# Fitting a nanobody to the helical surface of FlgN

A helical surface that mixes leucine and alanine with amides and charged groups poses a chemical problem: a binder must cover the nonpolar patches without leaving their polar neighbors short of water or hydrogen-bond partners. The flagellar protein FlgN from Psychromonas presented such a surface to a nanobody, a single antibody domain with three binding loops, CDR1 to CDR3. None of these nanobodies was made or assayed, and all structures and binding effects are computed predictions.

Target sequence: MLALQLQQQLKNLNELQASLEEEKRCLTEKDFSAFNDILFNKQKLLQNIANTDKQISTEKNLTIISKDDQLSQAKESLENQLRDCQKLNAINGRLVELNMKSNKHLMQLMTQATGKNSVTYNQKGLLKGGQLLGKNIQA

Starting nanobody: EVQLVESGGGLVQPGRSLTLSCAASGFTSRIGIMGWYRQAPGKQRELVAAIDKTVILYADSVKGRFTISRDNAKNSIYLQMNSLRPEDTALYYCAAINASFRGAEYWGQGTQVTVSS

Residues are numbered sequentially along each chain, without an antibody numbering scheme. Each variant was compared with the parent sequence, meaning the best design up to that point.

## The CDR2 and CDR3 loops

T54N+V55I+S100T was predicted to boost binding and became the parent sequence. The starting nanobody had no reliable placement on FlgN, whereas this variant settled against the helices. In CDR2, Asn54 hydrogen-bonded to target Ser77, and Ile55 rested against target Leu10, Ala74 and Ser77. In CDR3, Thr100 grazed target Glu15 and Ala18. An amide suits a hydroxyl partner and isoleucine suits a nonpolar patch, but this comparison could not apportion credit among the swaps.

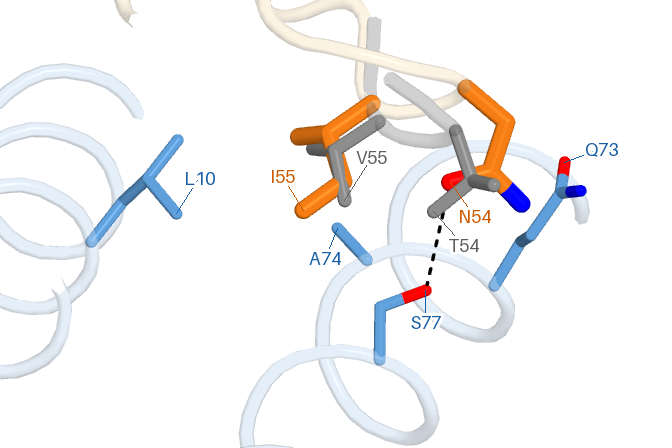
V55I and T54N are shown with old side chains in gray, new ones in orange, and target Leu10, Gln73, Ala74 and Ser77 in blue. Throughout, dashed lines are the polar contacts of just the one model drawn; the discussion ignores those that don't recur across predictions.

## Around target Gln7 and Lys11

With A50R, computed binding went down sharply. Ala50 of CDR2 had sat against target Gln7, and with arginine there the nanobody could no longer be placed with confidence. A space suited to a methyl group probably could not hold a long, charged side chain.

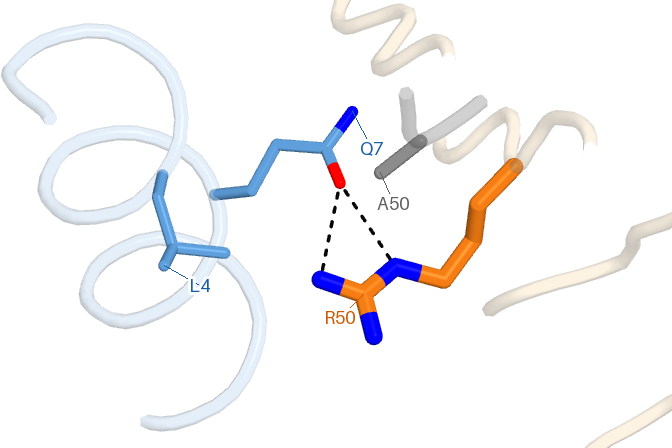
A50R is shown beside target Leu4 and Gln7.

I97E was predicted to be harmless, but offered no gain and was not kept. Ile97 of CDR3 had leaned on target Lys11. Glutamate preserved that contact and added a hydrogen bond to target Asn14, while bringing its negative charge close to target Glu15. Elsewhere, binder Phe101 reached target Glu22, and binder Ala99 lost touch with target Asn14. The gains and penalties may have roughly canceled.

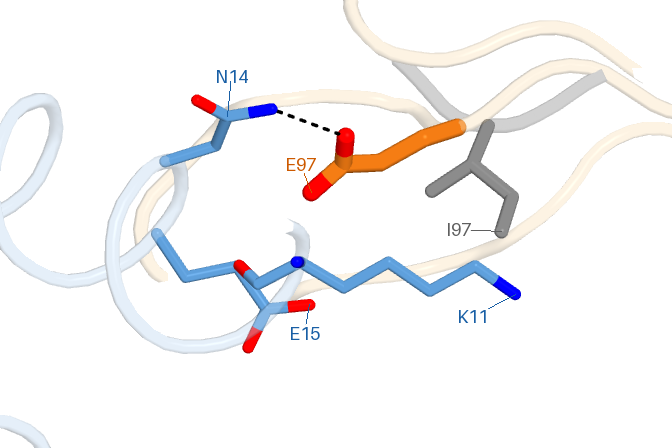
I97E appears with target Lys11, Asn14 and Glu15.

The I33L variant underperformed in silico. Ile33 of CDR1 had nestled among target Gln7, Leu10 and Lys11, but the leucine version had no dependable binding mode. Because the two side chains are isomers, the result suggested that shape mattered here: isoleucine branches next to the backbone, and leucine one carbon farther out.

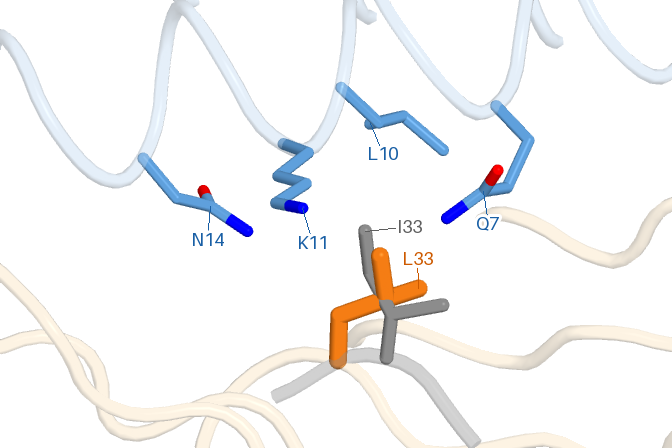
I33L is drawn among target Gln7, Leu10, Lys11 and Asn14.

Computed binding went up with A59I, and the swap joined the parent sequence. Ala59 of CDR2 had made no lasting contact, whereas isoleucine just reached target Ala3. Binder Phe101 also gained contact with target Leu45. Extra nonpolar surface or a small shift of the whole nanobody might have contributed, although so light a touch explained little by itself.

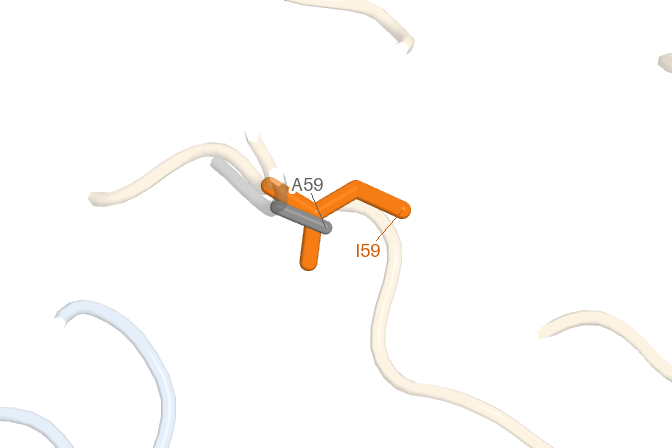
A59I is shown with no target residue close enough to be drawn.

L57M was predicted to diminish binding greatly. Leu57 of CDR2 had lain against target Leu6 and Gln7, and methionine left the complex without a trustworthy arrangement. Methionine is also nonpolar, but its flexible, unbranched chain may have been a poor substitute for the compact fork of leucine.

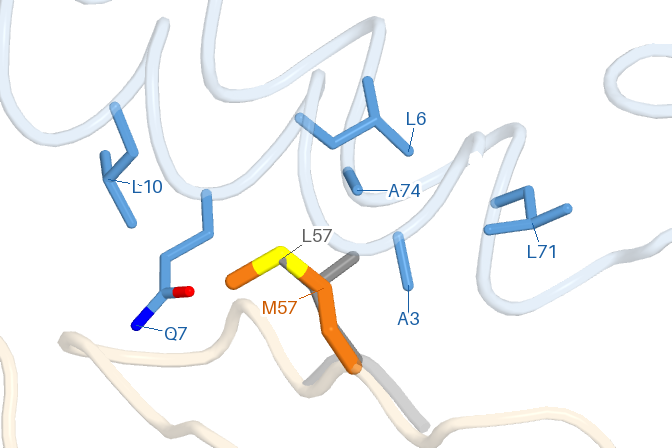
L57M appears with nearby target residues, including Ala3, Leu6, Gln7 and Leu10.

## The loops facing target Asn14 and the Gln70 to Leu78 helix

The swap A99H was predicted to be very harmful. Histidine touched target Asn14, as Ala99 of CDR3 had, but contacts disappeared elsewhere. Binder Ile55 lost target Leu78, which it reached in the parent sequence, binder Phe101 lost target Leu45, and binder Arg102 lost its hydrogen bond to target Asn41. The bulky ring may have acted as a wedge, holding other parts of the interface apart.

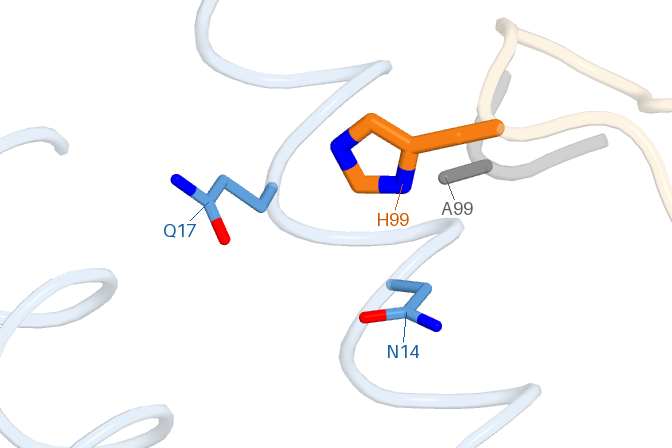
A99H is shown next to target Asn14 and Gln17.

I56T lowered computed binding. Ile56 of CDR2 had only brushed target Gln70, and threonine formed a hydrogen bond to it. However, the bond between binder Asn54 and target Ser77 vanished, as did the packing of binder Ile55 and Phe101 against target Leu78 and Leu45, respectively. A new hydrogen bond often just replaces one to water, and this one apparently did not repay the losses.

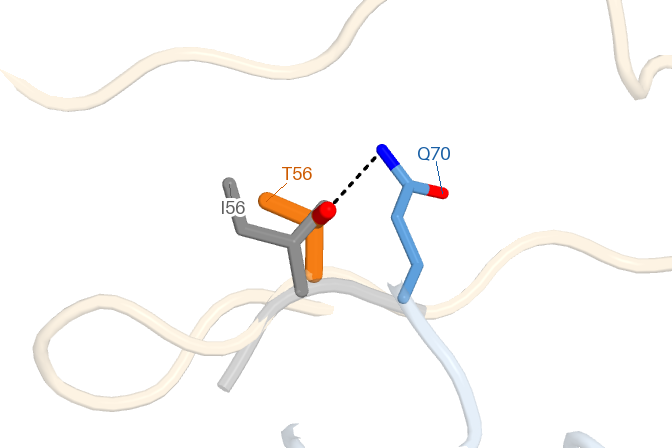
I56T is drawn beside target Gln70.

I97E, now made in the parent sequence carrying Ile59, underperformed in silico. Glutamate again kept the contact with target Lys11 and approached target Glu15, but this time made no hydrogen bond to target Asn14. Although binder Phe101 gained target Glu22, binder Asn54, Ile55 and Ala99 lost their respective interactions with target Ser77, Leu78 and Asn14. Charge repulsion plausibly went uncompensated in this background.

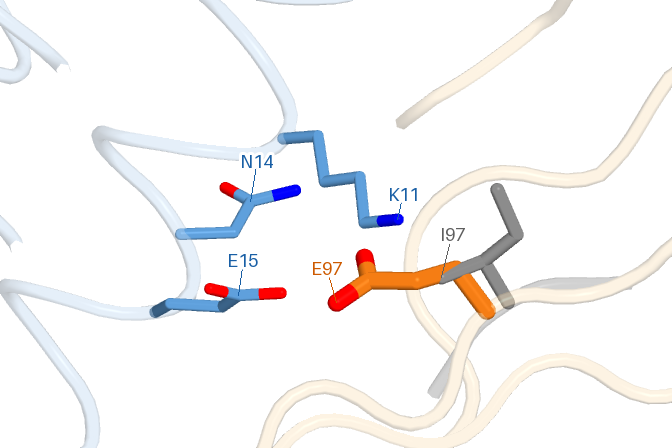
I97E is shown facing target Lys11, Asn14 and Glu15.

Computed binding fell steeply with I55E. Binder Ile55 had covered target Leu10, Ala74, Ser77 and Leu78, and the glutamate variant found no convincing position on the target. This largely nonpolar patch probably offered a carboxylate too little in return for shedding its water.

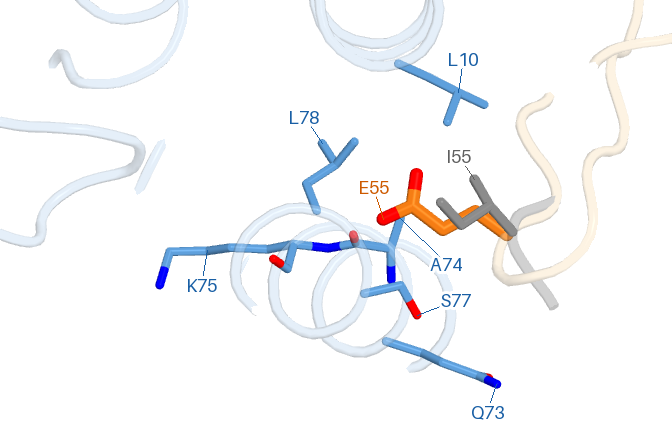
I55E is laid onto the parent's pose, near target Leu10, Ala74, Ser77 and Leu78.

R30K+I56L+G103L was predicted to be strongly harmful. In the parent sequence, Arg30 of CDR1 had no steady partner, Ile56 of CDR2 skimmed target Gln70, and Gly103 of CDR3 skimmed target Glu15. Despite these marginal roles, the variant could not be placed reliably. Glycine permits backbone shapes that leucine resists, so CDR3 may have been distorted, but none of these swaps was examined alone.

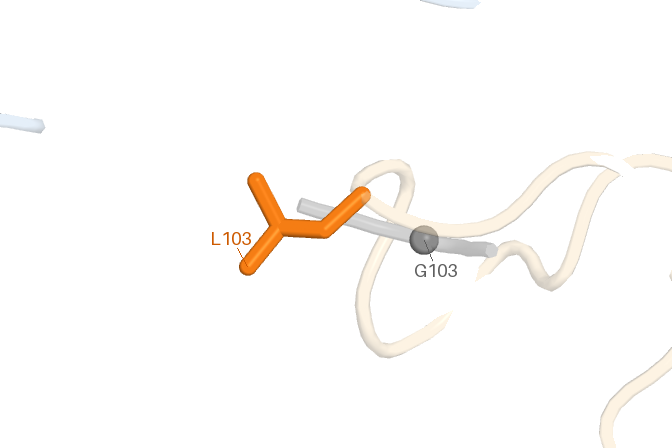
G103L is laid onto the parent's pose, with no target residue near enough to be drawn.

## CDR1 and the middle of CDR3

The I33M variant underperformed by a wide margin in silico. In this parent sequence, binder Ile33 touched target Leu10 and Lys11. Methionine kept both and added target Gln7, while binder Phe101 gained target Ala18. Yet binder Asn54 lost its bond to target Ser77, and binder Ile55 and Ala99 parted from target Leu78 and Asn14, respectively. Together with I33L, this suggested that the shape of isoleucine helped to seat the neighboring loops.

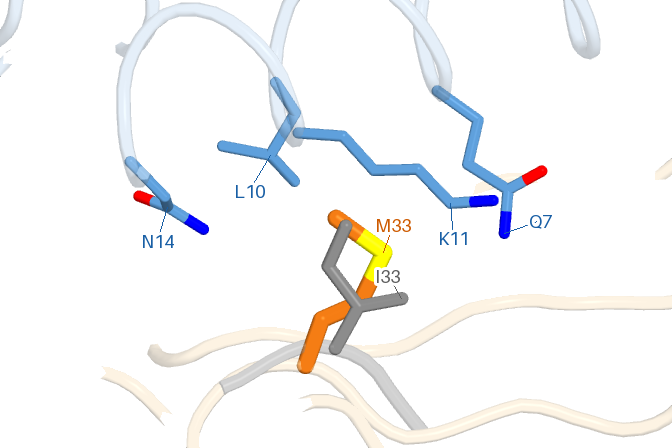
I33M appears among target Gln7, Leu10, Lys11 and Asn14.

T100S, which restored the starting residue, was predicted to diminish binding. Binder Thr100 had lightly touched target Glu15 and Ala18. Serine grazed only the alanine, and binder Ala99 lost target Asn14. The extra methyl group of threonine therefore seemed useful, perhaps because it steadied the loop.

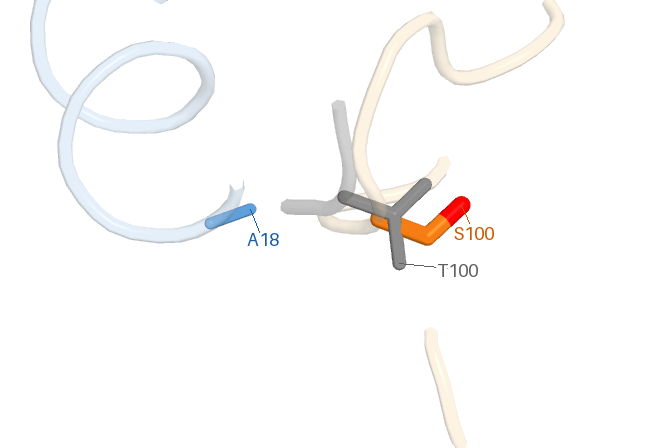
T100S is shown beside target Ala18.

With K53N+N54L+F101L, computed binding went far down. Binder Lys53 had brushed target Asn14, binder Asn54 had bonded to target Ser77, and binder Phe101 had rested on target Ser19, Asn41 and Leu45. No well-defined complex remained. A leucine side chain cannot supply the hydrogen bond made at position 54, which was one possible cause, though the other swaps could also have been responsible.

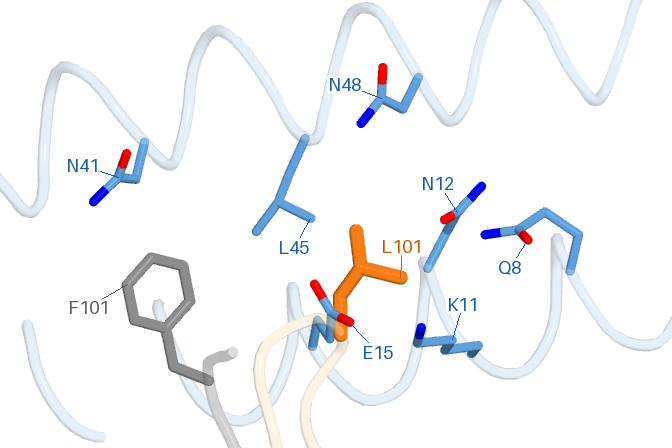
F101L is laid onto the parent's pose, with target residues including Lys11, Glu15, Asn41 and Leu45.

I33A+N54T+F101I was predicted to weaken binding severely, and its position on FlgN was uncertain. Alanine removed most of the side chain that had met target Leu10 and Lys11, threonine replaced the amide that had reached target Ser77, and isoleucine replaced the ring beside target Ser19, Asn41 and Leu45. With all three loops altered, no single swap could be blamed.

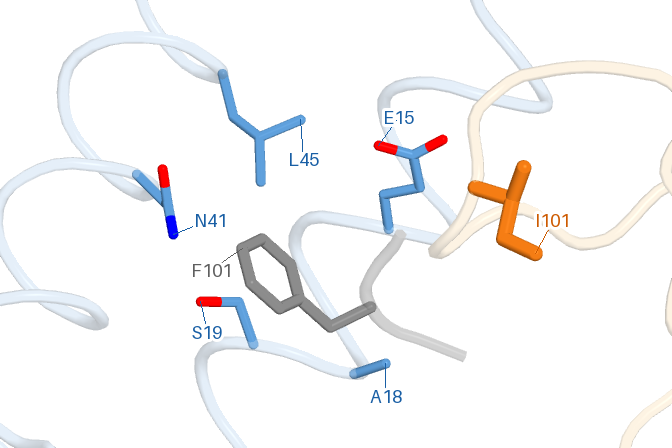
F101I is laid onto the parent's pose, near target Glu15, Ala18, Ser19, Asn41 and Leu45.

F101P outperformed by a wide margin in silico and was carried into the parent sequence. Where binder Phe101 had touched target Ser19, Asn41 and Leu45, proline sat against target Ala18 and Ser19. A salt bridge between binder Glu105 and target Lys11 was also lost, so the contacts alone did not explain the gain. Proline restricts the backbone, and it may have held CDR3 in a shape that matched the helix.

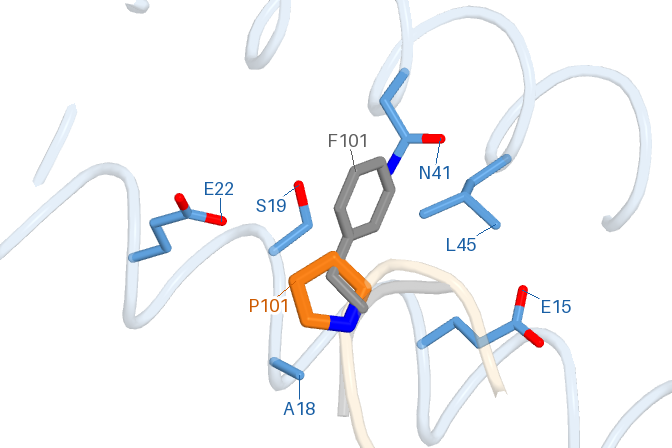
F101P is drawn with target Glu15, Ala18, Ser19, Glu22, Asn41 and Leu45.

## CDR2 at target Leu10 and Ala74

I55V+I59A+A104T left computed binding about level and was not adopted. Binder Val55 held target Leu10 and Ala74 but gave up target Ser77 and Leu78. Binder Ala59 no longer reached target Ala3, and binder position 104 had no steady partner before or after. Target Asn14 gained a hydrogen bond from binder Arg30 and lost contact with binder Ala99. The earlier benefit of Ile59 may have faded in this background, or been replaced by another effect.

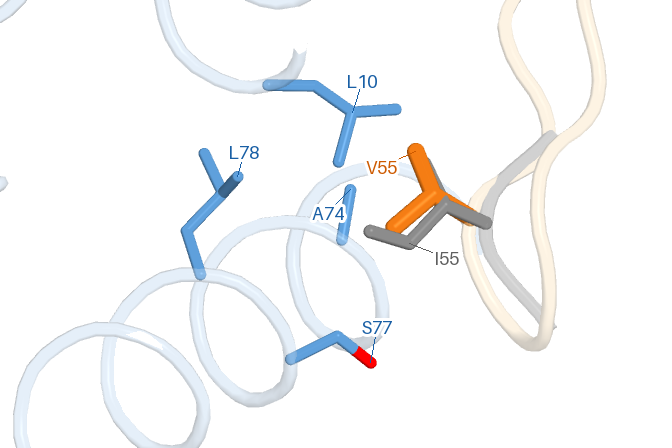
I55V, from the combined variant, is shown with target Leu10, Ala74, Ser77 and Leu78.

I55V alone was predicted to make little difference, and the parent sequence kept isoleucine. Valine again retained target Leu10 and Ala74 while losing target Ser77 and Leu78. Set beside I55E, this implied that nonpolar character mattered more than reach at this position, at least with binder Pro101 present.

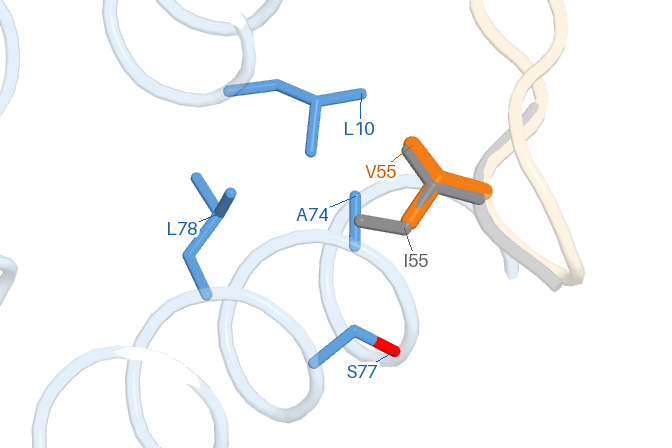
I55V alone is shown with target Leu10, Ala74, Ser77 and Leu78.

## The whole interface

The best design carried T54N+V55I+A59I+S100T+F101P. It far outperformed the starting nanobody in silico, and its interface was modeled with confidence.

Final nanobody: EVQLVESGGGLVQPGRSLTLSCAASGFTSRIGIMGWYRQAPGKQRELVAAIDKNIILYIDSVKGRFTISRDNAKNSIYLQMNSLRPEDTALYYCAAINATPRGAEYWGQGTQVTVSS

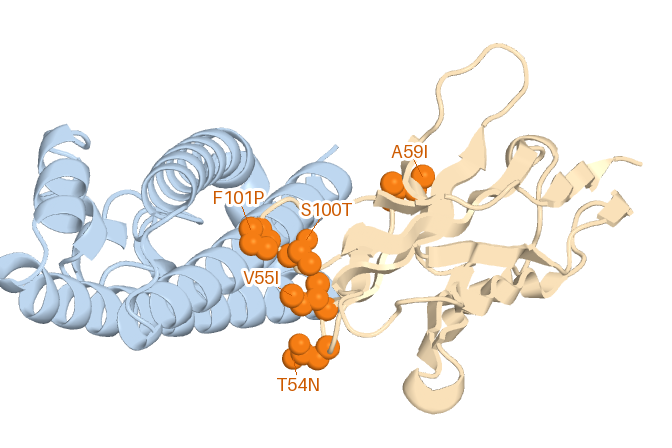
The final complex is shown with the target in pale blue, the binder in pale orange, and side chains that differ from the start as orange spheres.

The predictions favored closely fitted nonpolar side chains along the target helix from Leu6 to Asn14. On the binder, that meant isoleucine at 33, leucine at 57, and small alanines at 50 and 99, with isoleucine a safer choice than glutamate at 97. Binder position 55 accepted isoleucine or valine against target Leu10 and Ala74. Near target Ala18 and Ser19, the preferred CDR3 residues were Thr100 and Pro101, while the advantage of binder Ile59 appeared to depend on context.

Polar partners completed the modeled interface. Binder Tyr37, Asp52, Asn54 and Arg102 hydrogen-bonded to target Gln7, Asn14, Ser77 and Asn41, respectively, and binder Lys63 formed a salt bridge with target Asp68. Binder Leu47 added packing against target Ala3, Leu4 and Gln7, as did binder Tyr58 against target Gln70. None of these positions was varied alone, so their individual worth remained open.

The predictions disfavored bulky replacements at binder positions 50 and 99, a negative charge at 55, threonine at 56, and even similar-sized nonpolar substitutes at 33 and 57. Overall, they favored keeping all three loops seated together over adding a local contact at the expense of others.